The target was a DNA-binding response regulator from Cystobacterineae, possibly just one domain of it.

Target sequence: MLPGTCVMMPSEPHPLRILLAEDDEEMRSLLTLTLVRAGFAVVALEDGYELADYVSLTRVCGGPLSPPDLILSDIQMPGRTGLEVLAQTQAAGLACPVILLSSFADEETREEARRLGVRAFLDKPVDLEVLRDTVREAAGAPGASLR

Starting minibinder: SFMARKKLYLKVYFLLKEAVNDLDNLEKHIKTLEEQAEKAKDDPKMQKFLLDVIRKLKKAKTDEEILKILEEGIKEAIKLYKEFIEEHKRKKNQ

Here is the predicted structure of the unmutated complex.
Amino acid sequence: MLPGTCVMMPSEPHPLRILLAEDDEEMRSLLTLTLVRAGFAVVALEDGYELADYVSLTRVCGGPLSPPDLILSDIQMPGRTGLEVLAQTQAAGLACPVILLSSFADEETREEARRLGVRAFLDKPVDLEVLRDTVREAAGAPGASLR
Amino acid sequence: SFMARKKLYLKVYFLLKEAVNDLDNLEKHIKTLEEQAEKAKDDPKMQKFLLDVIRKLKKAKTDEEILKILEEGIKEAIKLYKEFIEEHKRKKNQ
């Protein structure tokens, strides 16, 4: 019998919180469902304005919102881009890893994300199992950026 | 005061969006919403909305009921925010 079956684990541990920013409603719903079913608490945001506002309202910045354990964001969104929000998290001292999603990101964009300390850069269309596994690993091992 | 009230509307919206995907910690979320209702004393419309959501959540017996309350609350919160912004724009244009 495998140790650690779900019957043996109390629900005491709080699920890890993912802050998801995706402006396409269908993609946002699909990613939210994928992550919730993987056991995450998800705050789903519609654009870069909402993502930037959320970060500024976290407890790290003196607000009432719990800081996320991970940010999963598109790069191309109305308002602040995912790269701009990555920089904002650094400036705010928010320690959570950031995973960026993008279509057709060029090498300059990838290098800038690496310089800013992105945890992972994933190309669309993304395999949902790969996304879930990447998020799970990143949220379980905070603070390390990918090379 | 406009910026402070704008931040309160956004805080409430995001708190509900957090709670709807985190039902296992509902009591913690209710307590946070109660704190915002106290801060909303100068905005009776927002305070009434918050107290109503809190009351419904405390009476709910199933996750399905809780989800419905939170989903409806998110829709009402963004509606109230839009009304607040539009009211501010009309006063500024007078």
């Amino acid at each position: 019998m495998l140790p650690g079956t779900c019957v043996m684990m109390p629900s005491e541990p709080h699920p890890l919180r993912i802050l998801l920013a995706e402006d396409d409603e269908e993609m946002r719903s699909l990613l939210t469902l994928t992550l919730v079913r993987a056991g995450f608490a998800v705050v789903a945001l519609e654009d870069g304005y909402e993502l930037a506002d959320y970060v500024s309202l976290t407890r790290v910045c003196g607000g009432p919102l719990s800081p996320p354990d991970l940010i999963l964001s598109d790069i191309q969104m109305p308002g602040r881009t995912g790269l701009e929000v990555l920089a904002q998290t650094q400036a705010a001292g928010l320690a959570c890893p950031v995973i960026l999603l993008s279509s057709f990101a060029d090498e300059e964009t990838r290098e800038e994300a690496r310089r800013l300390g992105v945890r992972a850069f994933l190309d669309k269309p993304v395999d949902l199992e790969v996304l879930r596994d990447t998020v799970r690993e990143a949220a379980g091992a905070p603070g390390a950026s990918l090379r | 005061s406009f910026m402070a009230r704008k931040k309160l509307y956004l805080k409430v919206y995001f708190l509900l969006k957090e709670a709807v995907n985190d039902l296992d910690n509902l009591e913690k979320h209710i307590k946070t919403l109660e704190e915002q209702a106290e801060k909303a004393k100068d905005d009776p419309k927002m305070q009434k909305f918050l107290l109503d959501v809190i009351r419904k959540l405390k009476k709910a017996k199933t996750d399905e009921e809780i989800l419905k309350i939170l989903e409806e609350g998110i829709k009402e919160a963004i509606k109230l925010y839009k009304e607040f912004i539009e009211e501010h724009k009309r006063k500024k244009n007078q």

All structures and binding effects described here were inferred by computation, not measured.

The first candidate put phenylalanine in place of the binder's Asn21, a loop residue that lay against the target's Val36 and Val42 and hydrogen-bonded to the Val42 backbone. The prediction was that this probably made a worse binder, so the starting design remained the incumbent. No reliable binding pose emerged. Losing the amide's hydrogen bond may have mattered, but there were no contacts to check that against.

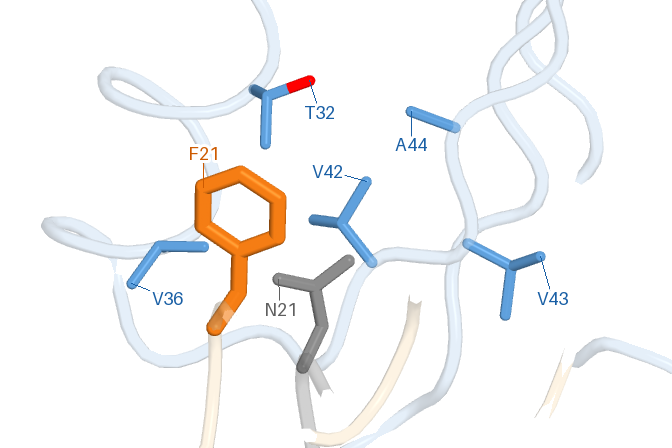
Phenylalanine (orange) in place of binder Asn21 (gray), with target residues including Val36 and Val42 in blue. The close-ups each come from a single predicted structure, whose polar contacts are dashed; the description keeps to bonds found in a majority of the models.

Next came methionine in place of Phe14, on the binder's first helix, where the ring touched the target's Leu45, Glu50, Asp53, Tyr54, Leu57 and Leu65. Checked in silico, it looked like a downgrade and was dropped. The binder could not be placed with confidence. A thin, flexible chain was plausibly a poor substitute for a flat ring spanning so much surface.

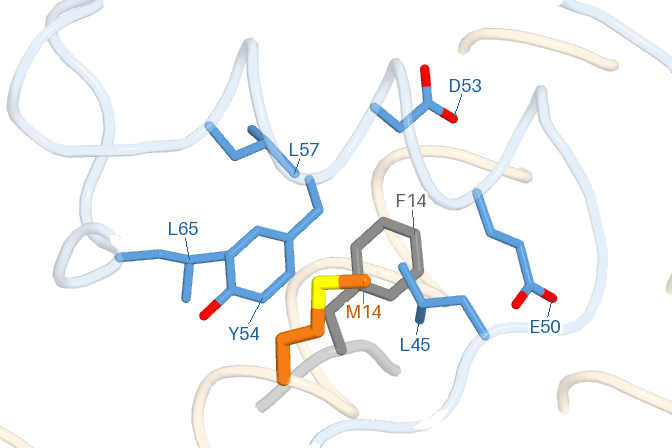
Methionine in place of binder Phe14, among target residues including Leu45, Tyr54, Leu57 and Leu65.

Another candidate paired isoleucine in place of Tyr13, on the binder's first helix, with arginine in place of Gln36, on its second. The tyrosine had only grazed the target's Glu46 and Glu50, and the glutamine its Pro64. This variant was predicted to be less able to bind, and neither replacement was kept. With no dependable pose and two changes at once, the cause stayed open.

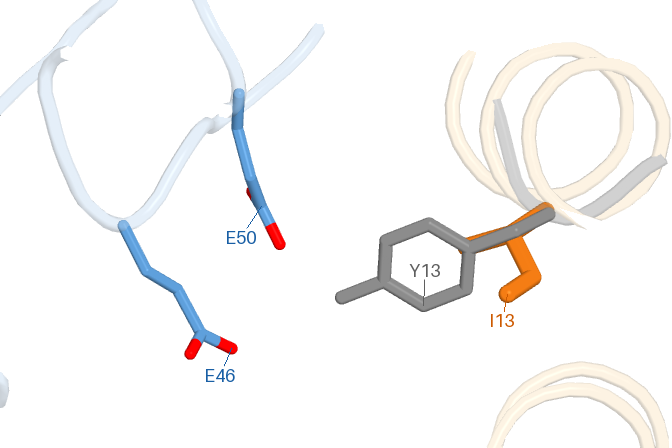
Isoleucine in place of binder Tyr13, overlaid on the earlier pose beside target Glu46 and Glu50.

Isoleucine was then tried in place of the binder's Asn21, the neighbor of target Val36 and Val42. Carrying it, the modelled complex appeared less stable than the incumbent, which stayed. Its pose was uncertain too. Like phenylalanine, isoleucine has no side-chain group that can hydrogen-bond, a likely drawback beside the exposed backbone of a target strand.

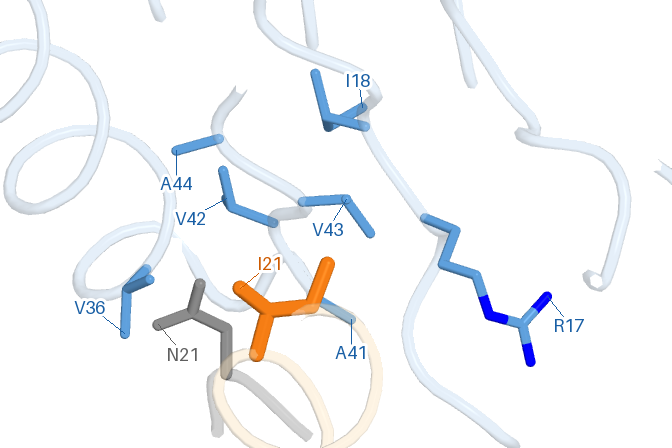
Isoleucine in place of binder Asn21, overlaid on the earlier pose near target Val36, Ala41 and Val42.

Back on the binder's first helix, isoleucine went in place of Lys11, which rested against the target's Leu57 and Pro64. In the model, this left the binder far better at binding, and the candidate became the incumbent. Ile11 touched the same target residues, so the gain probably came from the character of the contact. A compact, uncharged side chain can cover such a nonpolar patch without drawing a charge out of water or immobilizing a long chain.

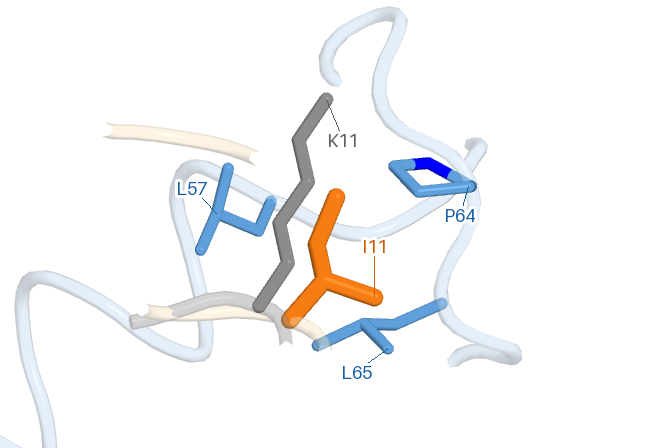
Isoleucine in place of binder Lys11, with target Leu57, Pro64 and Leu65.

With Ile11 carried forward, leucine went in place of the binder's Asn21, which now touched target Val42 and still bonded to its backbone. The computed verdict was a far worse binder, and the incumbent stood. Leu21 lay against the target's Val42 and Val43 without the hydrogen bond, and the binder shifted. Its Leu10 reached target Asp53, but its Tyr13 came off target Glu50, its Glu18 came off target Val43, and its Lys17 lost a salt bridge to target Glu46. The greasy contact seemed to come at the expense of the fit along the helix.

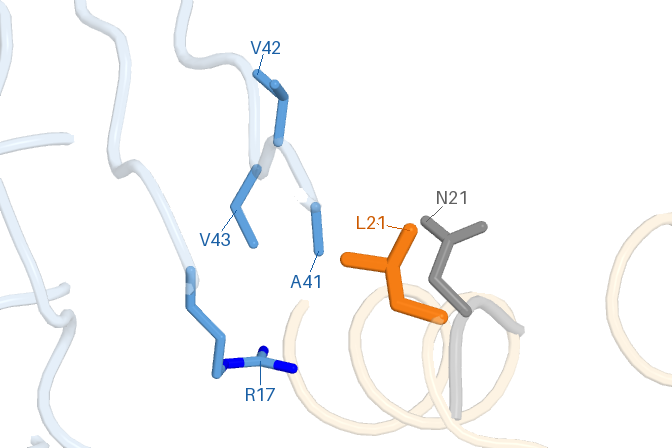
Leucine in place of binder Asn21 near target Val42 and Val43, with the old binder overlaid on the new pose.

The following candidate combined lysine in place of the binder's Leu10 with threonine in place of its Asn21. The leucine, on the first helix, had only brushed target Asp53 and Leu57, while the asparagine held target Val42. In silico the pair looked like an upgrade, and both replacements joined the incumbent. Lys10 lay against target Asp53 and formed a salt bridge with it, while Thr21 kept the bond to the target's Val42 backbone and touched its Val36. The binder's Lys17 lost its salt bridge to target Glu46. Either the new charge pair or the small polar loop residue could have supplied the gain, as neither was tested alone.

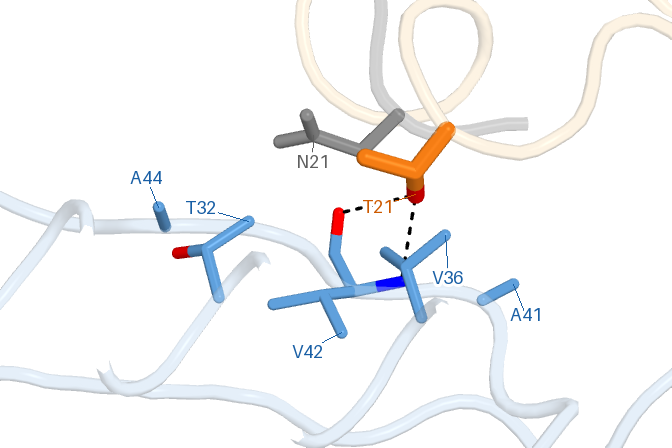
Threonine in place of binder Asn21, with target residues including Val36 and Val42.

Threonine was also tried in place of the binder's Lys17, a first-helix residue hydrogen-bonded to the backbone of target Ala44. The variant was predicted to be far less able to bind and was set aside. Thr17 scarcely reached target Val43, and the pose moved. The binder's Tyr13 lost its hold on target Glu50, and its Glu18 traded a salt bridge with target Arg17 for hydrogen bonds with target Ser66. Threonine was presumably too short to replace lysine as a tether to the strand.

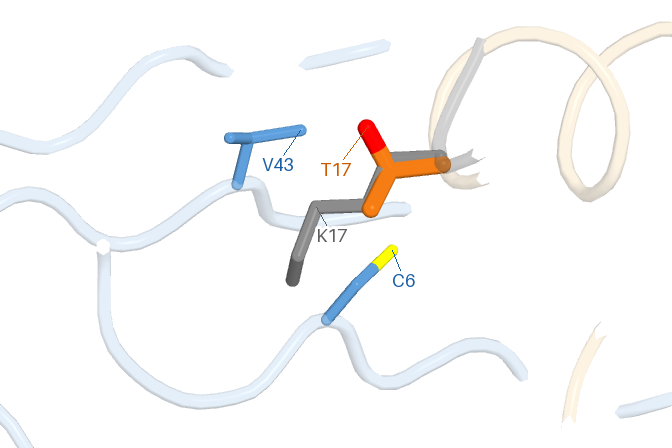
Threonine in place of binder Lys17 near target Cys6 and Val43, with the old binder overlaid on the new pose.

Then threonine went in place of the binder's Ile11, which sat against target Leu57 and Pro64. With it, the modelled complex appeared more stable than the incumbent, so Thr11 was carried forward. It kept only the Pro64 contact, while the binder's Glu18 gained contact with target Tyr54 and lost its salt bridge to target Arg17. Those contacts did not clearly explain the gain. Threonine and isoleucine are both uncharged and branched near the backbone, which may have mattered more than greasiness.

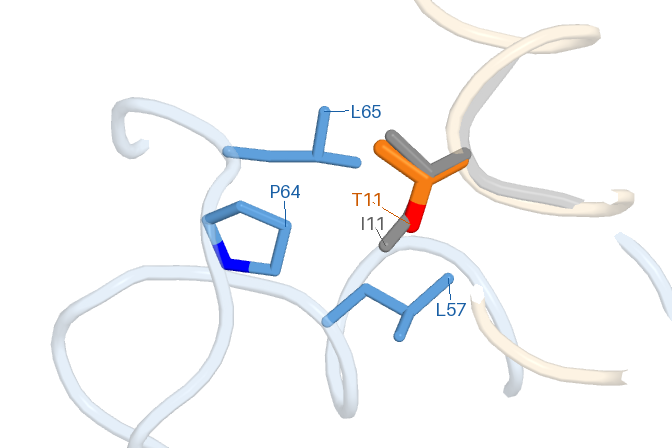
Threonine in place of binder Ile11, with target Leu57, Pro64 and Leu65.

Leucine in place of the binder's Glu18 followed. This first-helix glutamate touched the target's Arg17, Val43 and Tyr54 and hydrogen-bonded to that tyrosine. In the model, the replacement left the binder worse at binding, and it was not kept. Leu18 retained the Arg17 and Val43 contacts but lost Tyr54, while the binder's Thr21 gained packing against target Val42. The missing hydrogen bond was the likeliest cost.

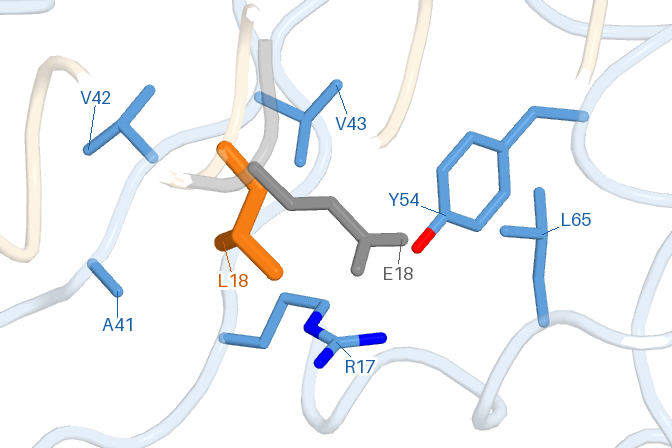
Leucine in place of binder Glu18, with target residues including Arg17, Val43 and Tyr54.

In the binder's loop, tyrosine went in place of Thr21, which touched target Val36 and bonded to the backbone of target Val42. The prediction was a probably neutral change, so threonine stayed. Tyr21 gave up the hydrogen bond but spread over the target's Thr32, Val36 and Val42, and the broader packing may have made up the difference. Neither bulk nor loss of that bond was therefore enough to explain the earlier results here, although those came from different incumbents.

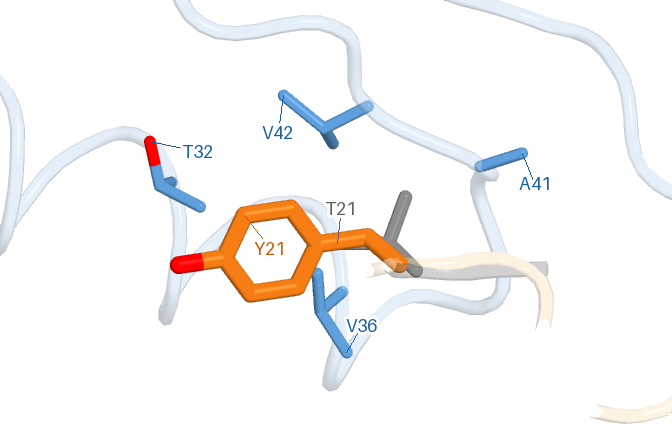
Tyrosine in place of binder Thr21, with target Thr32, Val36, Ala41 and Val42.

Leucine was next put in place of the binder's Phe14, whose ring still spanned target Leu45, Glu50, Asp53, Tyr54, Leu57 and Leu65. The computational check suggested a downgrade, leaving the incumbent unchanged. Of those partners, Leu14 reached only Asp53, Tyr54 and Leu65. New contacts appeared elsewhere, including a salt bridge from binder Lys17 to target Glu50, but binder Glu18 lost its bond to target Tyr54 and its packing against target Arg17 and Val43. Leucine apparently underfilled the site.

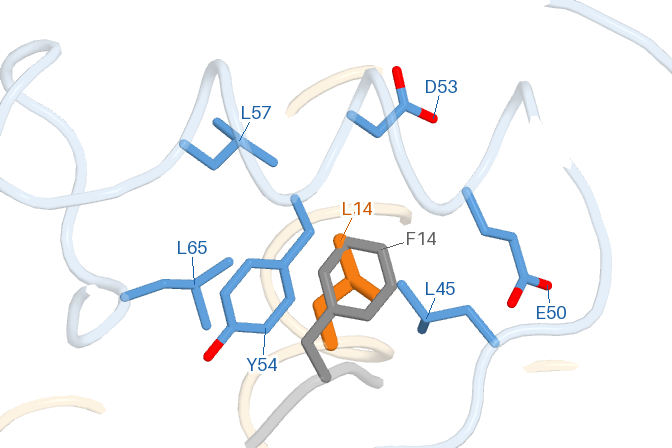
Leucine in place of binder Phe14, with target residues including Asp53, Tyr54 and Leu65.

A further candidate had proline in place of the binder's Phe14 and leucine in place of its Glu18, changing both that broadly packed ring and the hydrogen-bond partner of target Tyr54. It was predicted to be far less able to bind and was discarded. Pro14 touched only target Tyr54, and Leu18 only target Arg17 and Val43. Binder Thr11 reached target Leu65, and binder Lys17 paired with target Glu46 but also approached the like-charged target Arg28. Lost packing and proline's tendency to disrupt helices probably added to the cost already seen for Leu18 alone.

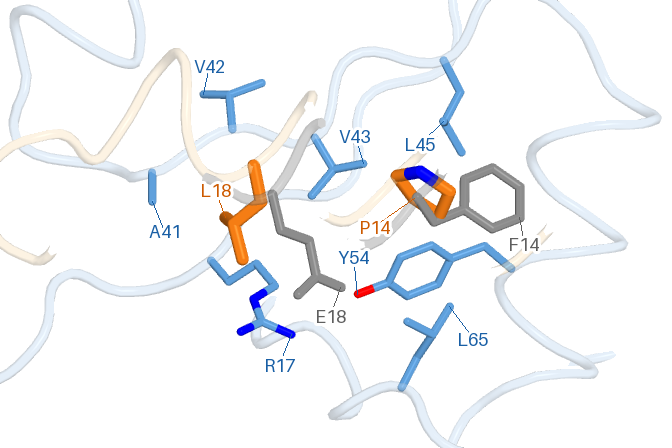
Proline and leucine in place of binder Phe14 and Glu18, with target residues including Arg17, Val43 and Tyr54.

Isoleucine in place of the binder's Thr11, which touched target Pro64, was then combined with glutamate in place of its Phe14, on the patch around target Tyr54. Carrying both, the modelled complex appeared far less stable than the incumbent, and neither was adopted. No trustworthy pose was found. Isoleucine had already ranked below threonine, and glutamate would likely have put a negative charge among the target's leucines, close to its acidic Glu50 and Asp53.

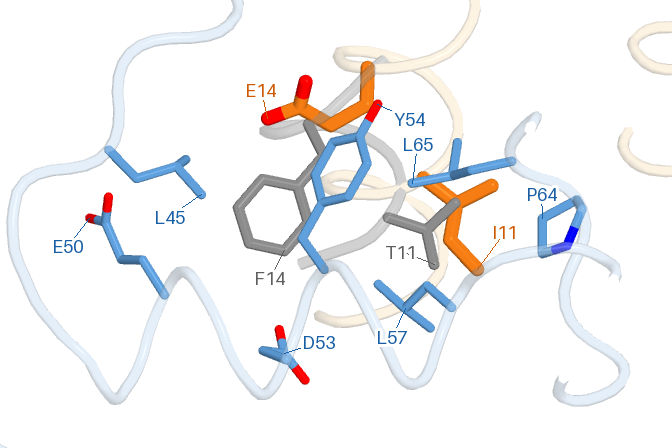
Glutamate and isoleucine in place of binder Phe14 and Thr11, with target residues including Glu50, Asp53, Leu57 and Pro64.

Glutamates also went in place of the binder's Tyr13 and Lys39. The tyrosine by then lay against target Glu50 and hydrogen-bonded to it, while the lysine, on the second helix, just skimmed target Pro64. In the model, the pair left the binder worse at binding, so the incumbent held. Glu13 sat near target Glu50, and Glu39 made no lasting contact. The pose shifted, with binder Lys10 switching its salt bridge from target Asp53 to Glu50 and binder Glu18 leaving target Arg17. Repulsion at position 13 was a reasonable suspect, though it was not isolated.

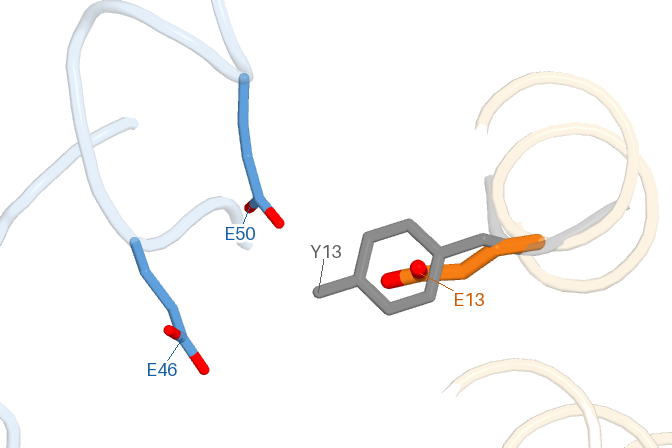
Glutamate in place of binder Tyr13, with target Glu46 and Glu50.

The best design overall carried lysine in place of Leu10 and threonines in place of Lys11 and Asn21. It was predicted to bind far better than the starting design, with a confidently modelled interface.

Final sequence: SFMARKKLYKTVYFLLKEAVTDLDNLEKHIKTLEEQAEKAKDDPKMQKFLLDVIRKLKKAKTDEEILKILEEGIKEAIKLYKEFIEEHKRKKNQ

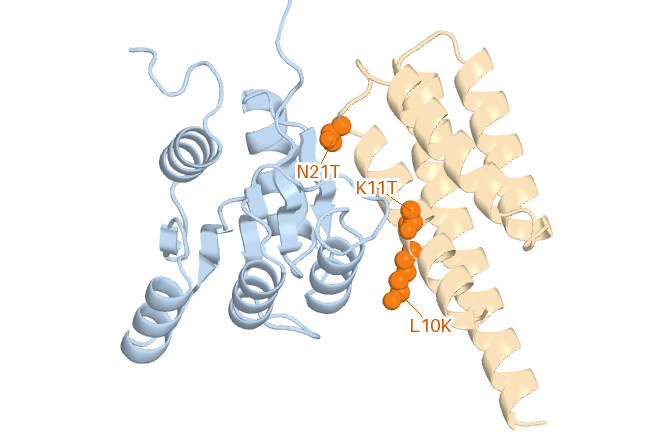
The whole final complex, with the target pale blue, the binder pale orange and the side chains that differ from the start as orange spheres.

Against this target, the predictions favored an interface carried by the binder's first helix and the loop after it. At its center was the aromatic ring of Phe14, covering the target's Tyr54 and nearby leucines, with a small, uncharged residue at binder position 11 against target Pro64. Polar binder side chains surrounded that core: Lys10 paired with target Asp53, Tyr13 bonded to target Glu50, the long Lys17 reached the target's Ala44 backbone, and Glu18 bonded to target Tyr54. At binder position 21, threonine bonding to the target's Val42 backbone and tyrosine packing more widely fared about equally. The predictions disfavored smaller or charged residues at binder position 14, lysine at 11, a short side chain at 17, leucine at 18, purely nonpolar residues at 21 and, less certainly, an acid at 13 facing the target's Glu50.